# Nanobody swaps against a Xanthomonas DUF1902 protein

The target was a DUF1902 domain-containing protein from Xanthomonas.

Target sequence: MTRETTQMKIFQIDDMEWWIGQDAETVRAAVQDEQGRTEEDLEDFEEVSDESLDVLMFQDTDEDELPTSAPRTFREQLAIEVAEGGQFPRLFAAESY

Starting nanobody, numbered sequentially: EVQLVESGGGLVQAGGSLRLFCAASGFTVGGIIMAWLRQAPGKRREWVALILSSDGTKYAKSVKDRFTISRDNAKNTVSLQMNSLKPEDTAIYFCAKFNWDNPAISLSWGQGTQVTVSS

In silico complex, binder last:
Amino acid sequence: MTRETTQMKIFQIDDMEWWIGQDAETVRAAVQDEQGRTEEDLEDFEEVSDESLDVLMFQDTDEDELPTSAPRTFREQLAIEVAEGGQFPRLFAAESY
Amino acid sequence: EVQLVESGGGLVQAGGSLRLFCAASGFTVGGIIMAWLRQAPGKRREWVALILSSDGTKYAKSVKDRFTISRDNAKNTVSLQMNSLKPEDTAIYFCAKFNWDNPAISLSWGQGTQVTVSS
């Protein structure tokens, strides 16, 4: 049986945004560069714990921000992002409003 | 002791259908995230379909509306129904599970089953 390993984590930027990336330093730098945020703006920046991946919920929405599917856990969405691949770090989830 | 065994591959004409099966042992497929991946010659392995812990499903754009992932908890199997097959679907297909080995996330898959779609 073949196994392929990656390190991919979720980081909460503030009470509105979460990002996916390999480590805190890379994600923090990308957020600061892309959004022009200060260190003070990111004082609540933290890694989402493994346990929280099963508690925090992700919601698909349409262009009017209306739900298009049942919600799923952040763990489930993390699996989708890892499977899809692409460029990291990047935005993972954001609150509406 | 964890094993994934894919089967059901073969040669099929374009427009045809094929059903793949994945027998799992050493773990239970119910309630976890399972996937189908594929790899064509000379290409990178790509995901095809996911079935989520909630039984929700997600598909790669190239196979959406043609492929259906499902699981049978009683038989401990995962299946991939493939309809309207195209030559570009030719690949080795792998059944996969995620492993949540903090701090690493890994994907494990079997030996695969060959699907060949002729025009």

Nothing here was measured in the lab; all structures and binding effects are computational predictions.

## CDR3 against the target's N-terminal stretch and helix

Round 1 tried L107H in the binder's CDR3, and computed binding went down sharply from the starting template. Leu107 had made a backbone-to-backbone hydrogen bond with target Glu4, whereas the histidine variant could not be placed reliably. Histidine has the same backbone groups, so the trouble presumably lay in its polar ring.

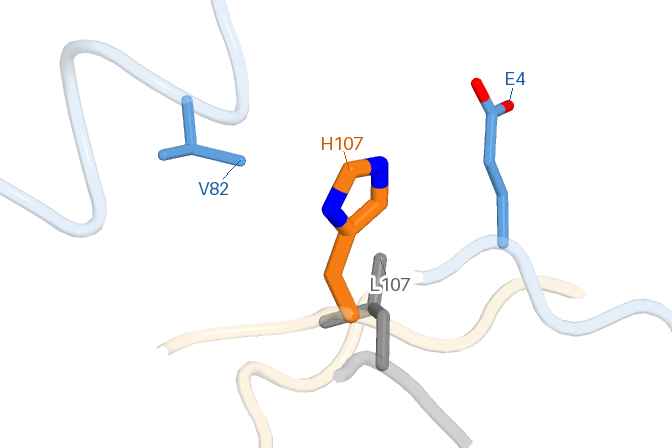
L107H near target Glu4 and Val82, with the old side chain gray, the new one orange and target residues blue. Each close-up shows one of several predicted models, with close polar atoms joined by dashes; the description keeps to bonds found in a majority of the models.

With L107E in round 2, computed binding went down. No trustworthy pose remained to show the bond to target Glu4, and a charge may be poorly tolerated here.

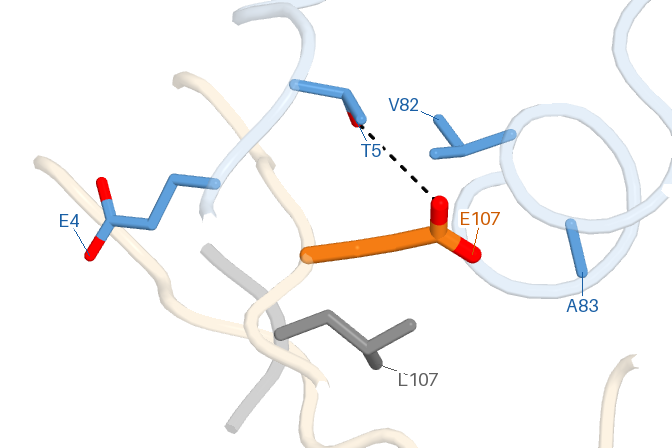
L107E with target Glu4, Thr5, Val82 and Ala83.

Round 3 made the CDR3 swap W100L, which lowered computed binding. Trp100 had rested against Arg75, Leu78 and Ala79 on a target helix. Leucine left the complex uncertain, probably because it could not cover as much surface as the broad indole ring.

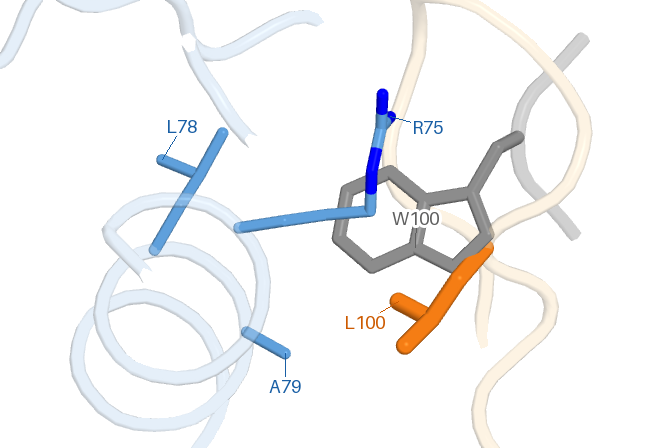
W100L beside target Arg75, Leu78 and Ala79.

In round 4, I105D in CDR3 left computed binding about level, and the template stayed. Ile105 had packed against target Met8 and Leu78 and paired its backbone with Thr6, while aspartate only grazed target Glu4. Other contacts shifted and may have compensated: binder Ile33 reached target Arg75, binder Ser54 gained a hydrogen bond to target Glu76, and binder Leu50 traded target Ala83 for Ala79.

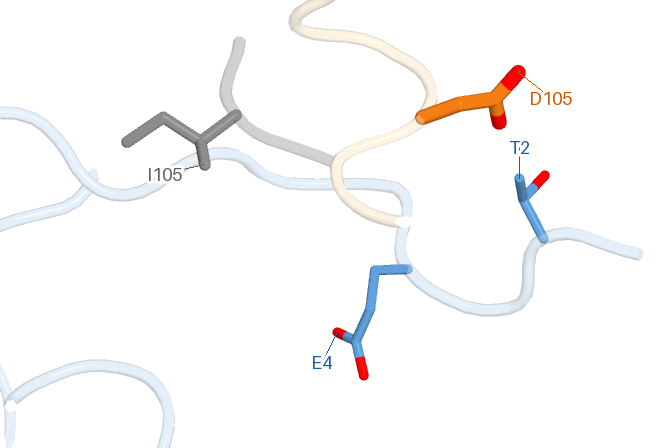
I105D near target Thr2 and Glu4, with the old binder laid onto the new pose.

## The helix face around target Ala79 and Ala83

Round 5 put L50W into CDR2, and computed binding fell. Leu50 had sat against target Ile80 and Ala83, but tryptophan gave no dependable arrangement. The larger ring may have lacked room against the helix.

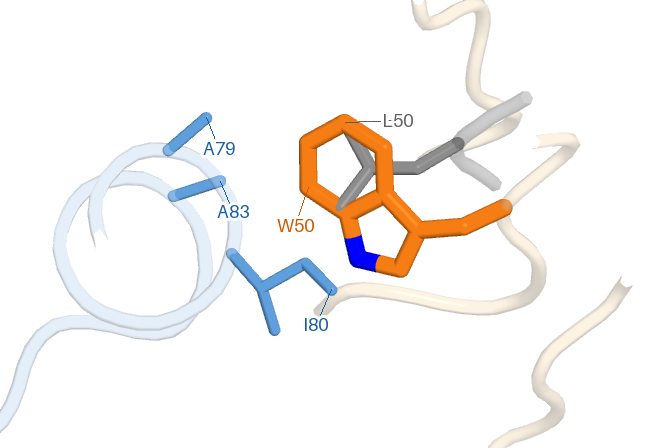
L50W facing target Ala79, Ile80 and Ala83.

The CDR3 swap F98W sent computed binding down in round 6. Phe98 had covered the hydrophobic target residues Ala79 and Val82, and the variant's placement was unclear. Since both side chains are aromatic, extra bulk is a plausible cause.

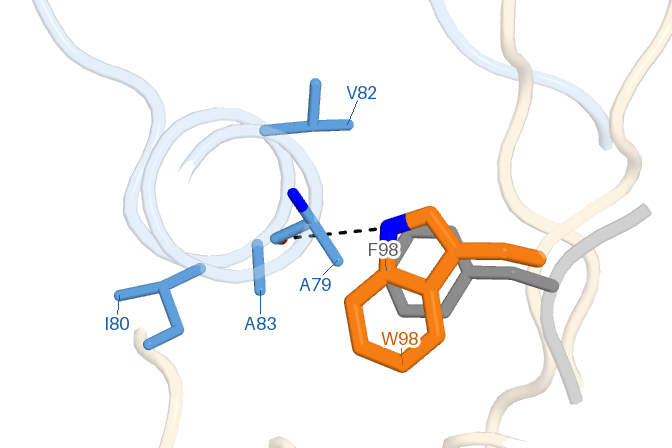
F98W with target Ala79, Ile80, Val82 and Ala83.

## Between the N-terminal stretch and the helix

In round 7, L107Q drove computed binding far down. Leucine's backbone link to target Glu4 gave way to an unsettled complex. Alongside histidine and glutamate, glutamine suggested that this CDR3 position disfavored polar side chains, charged or not.

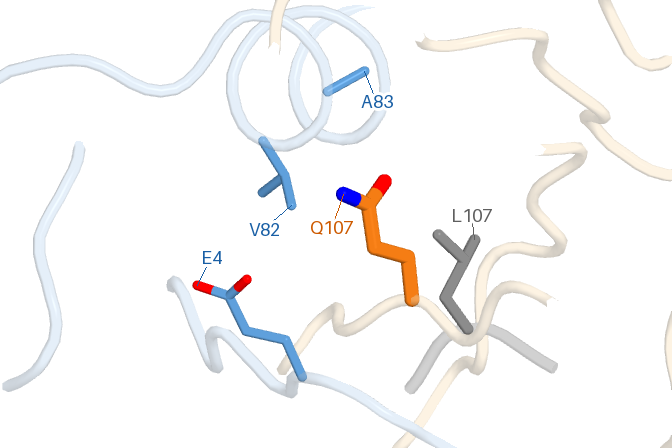
L107Q near target Glu4, Val82 and Ala83.

Round 8 tested S106D next door; computed binding held steady, and the swap was not kept. Ser106 had touched target Arg3 and Thr5, hydrogen bonding to the arginine. Aspartate kept both neighbors, forming a salt bridge with the first and a hydrogen bond with the second. Binder Phe98 lost target Val82, however, which may have offset the added polar contacts.

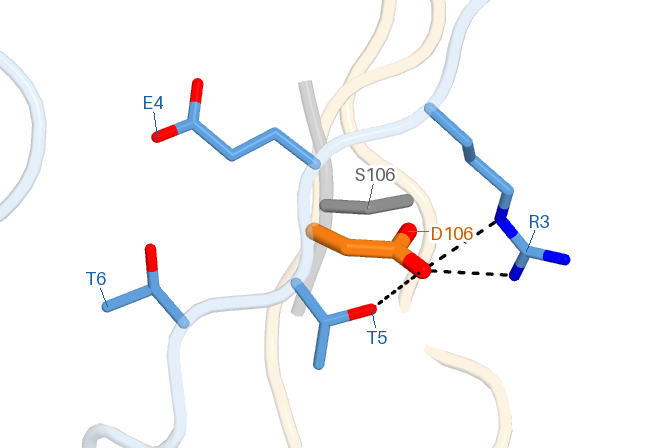
S106D along target Arg3, Glu4, Thr5 and Thr6.

With F98D in round 9, computed binding dropped. The phenyl ring had lain on target Ala79 and Val82, while aspartate produced no convincing pose. A short, charged side chain was probably a poor partner for that nonpolar patch.

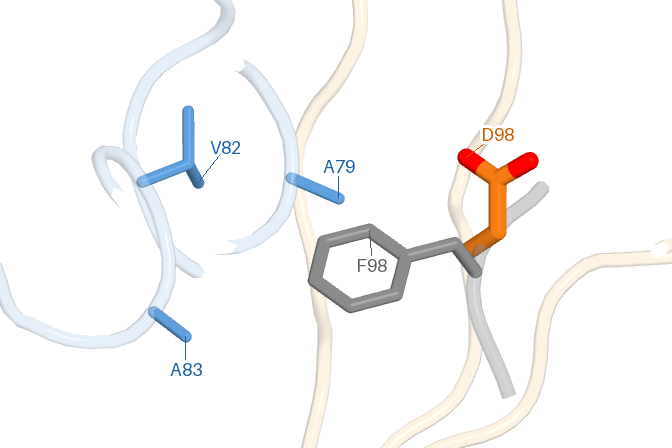
F98D opposite target Ala79, Val82 and Ala83.

Round 10 introduced L52R in CDR2, and computed binding went down steeply. Leu52 had leaned on target Glu76 and Ile80, but the arginine variant could not be positioned with confidence. Although arginine can pair with glutamate, hydrophobic packing seemed to matter more here.

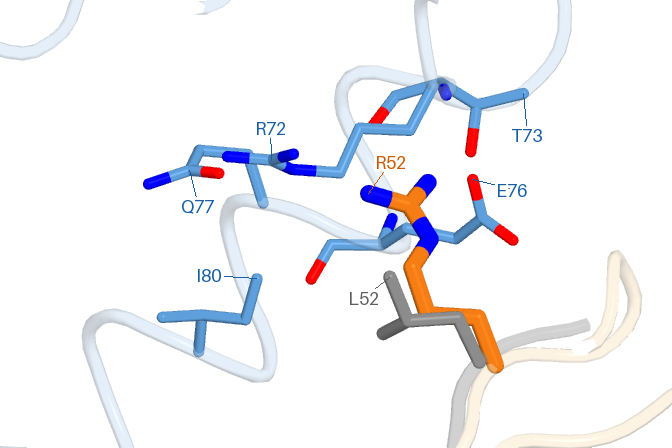
L52R laid onto the earlier design's pose, near target Arg72, Glu76 and Ile80.

After S108E in round 11, computed binding was essentially unchanged, so the template stood. At this end of CDR3, serine had touched target Met1, and glutamate touched target Arg3 instead, without a salt bridge. Binder Phe98 also lost target Val82. The target's N-terminal tip may be flexible enough to accept either residue.

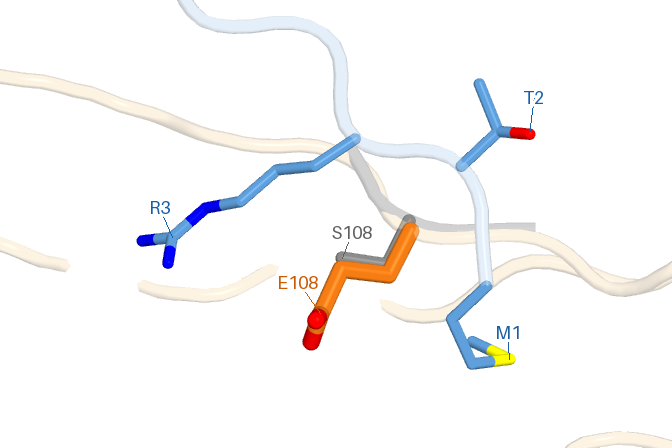
S108E beside target Met1, Thr2 and Arg3.

Round 12 tried I105Y, and computed binding declined. Isoleucine's packing against target Met8 and Leu78 and its backbone bond to Thr6 were replaced by an ill-defined interface. Because the smaller aspartate had been tolerated, tyrosine's size was a likelier problem than its polar hydroxyl.

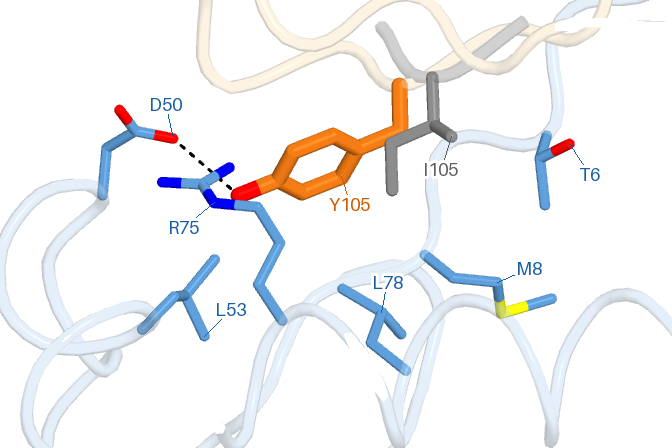
I105Y among target residues including Thr6, Met8 and Leu78.

In round 13, L107M raised computed binding and entered the template. Where leucine had bonded to the backbone of target Glu4, methionine made backbone hydrogen bonds with target Thr5 and packed against both Thr5 and Ala83. Binder Phe98 also gained target Ala83, and binder Ile105 gained target Ala79. Unlike the three polar replacements, methionine kept this position hydrophobic, and its flexible, unbranched chain may have spanned the gap to the helix better than leucine.

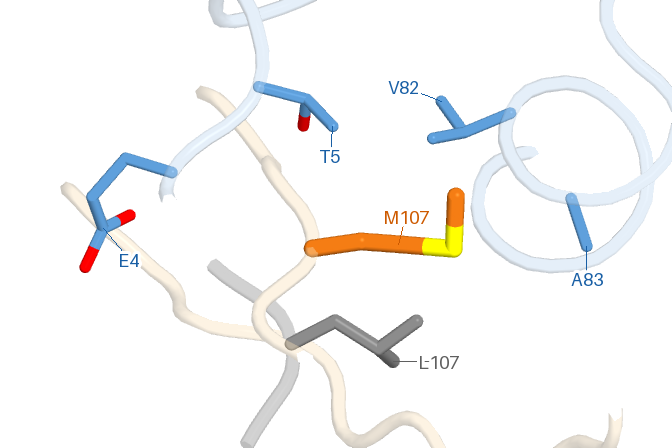
L107M with target Glu4, Thr5, Val82 and Ala83.

## The tip of CDR3

Round 14 added N102G to the Met107 template. Computed binding went up by a large margin, and the swap was carried forward. Asn102 had rested on target Asp50, whereas glycine only brushed Asp50 and Arg75; elsewhere, binder Ser108 picked up target Glu4. These contacts do not explain so large a gain. Glycine may have let the loop turn with less strain.

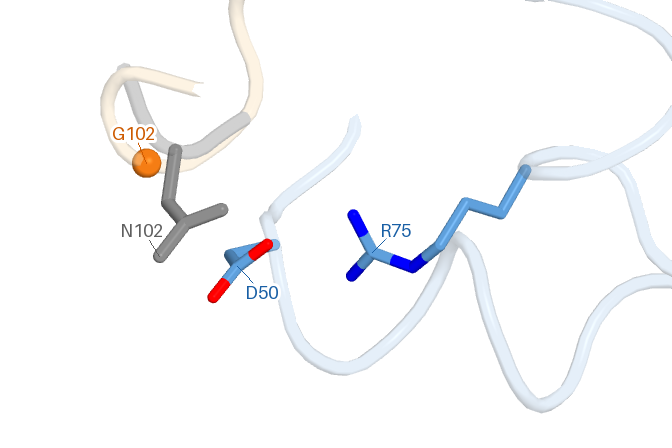
N102G near target Asp50 and Arg75.

A104S, in round 15, made no real difference to computed binding and was set aside. Alanine had touched target Gln7 and Lys9, and serine kept only Gln7. Either small side chain seemed to fit.

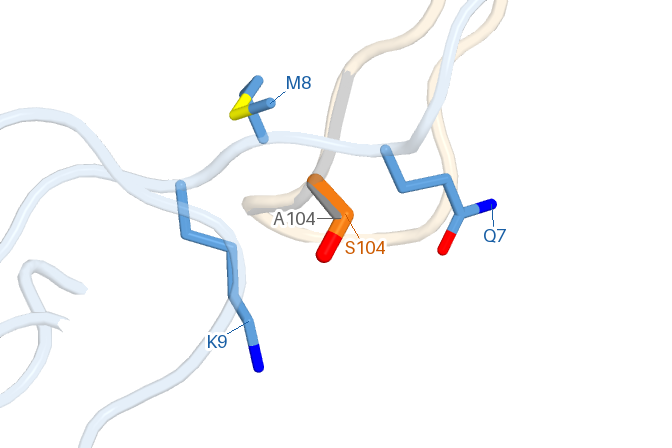
A104S alongside target Gln7, Met8 and Lys9.

## The helix from target Glu76 to Ala83

With L52F in round 16, computed binding rose, and the swap joined Met107 and Gly102 in the template. By then, Leu52 in CDR2 had only a glancing contact with target Glu76. Phenylalanine packed against both Glu76 and Ile80 of the target. Its ring probably filled space that leucine left open, with a nonpolar face that arginine had lacked.

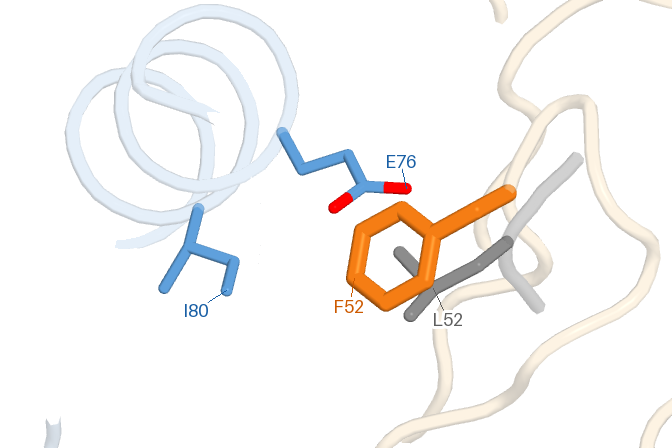
L52F facing target Glu76 and Ile80.

Round 17 tested F98I, and computed binding stayed about the same, so Phe98 remained. The ring had contacted target Ala79 and Ala83; isoleucine kept only Ala79, which binder Leu50 now touched too. Together with the tryptophan and aspartate results on the earlier template, this suggested that moderate size and hydrophobicity mattered more than aromaticity.

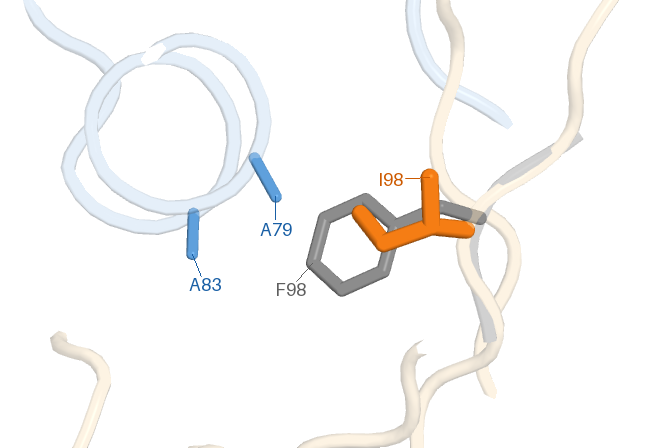
F98I beside target Ala79 and Ala83.

## The whole interface

The best design carried L52F, N102G and L107M, and its computed binding was far above that of the start.

Final nanobody: EVQLVESGGGLVQAGGSLRLFCAASGFTVGGIIMAWLRQAPGKRREWVALIFSSDGTKYAKSVKDRFTISRDNAKNTVSLQMNSLKPEDTAIYFCAKFNWDGPAISMSWGQGTQVTVSS

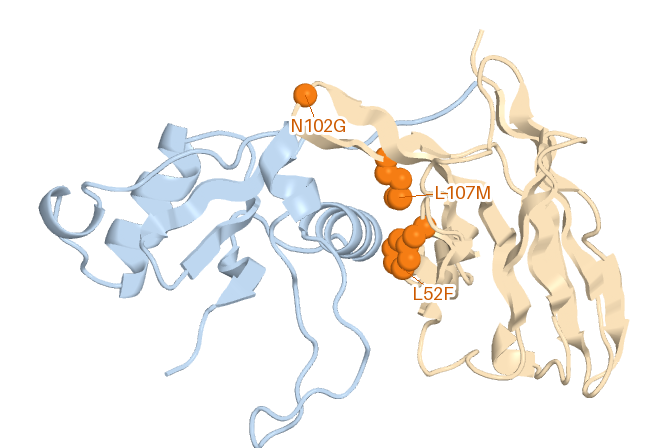
The final complex, with the target pale blue, the binder pale orange and the side chains that differ from the start as orange spheres.

The predictions favored a binder that laid hydrophobic side chains along the target helix from Arg75 to Ala83 while pairing its backbone with the target's N-terminal stretch. In the final model, binder Ile105, Met107 and Trp109 made those backbone bonds to target Met8, Thr5 and Arg3, respectively. Binder Trp47 added helix packing and binder Lys58 formed a salt bridge with target Asp60, though neither was varied.

On the binder, the preferred choices were flexible, nonpolar methionine at 107, phenylalanine at 52, broad tryptophan at 100, leucine at 50, phenylalanine or isoleucine at 98, and glycine at 102 in the loop tip. The swaps at 104, 106 and 108 made little difference. Predicted binding was best served by avoiding polar residues at 107, arginine at 52, aspartate at 98, a reduction to leucine at 100, and oversized rings at 50, 98 and 105.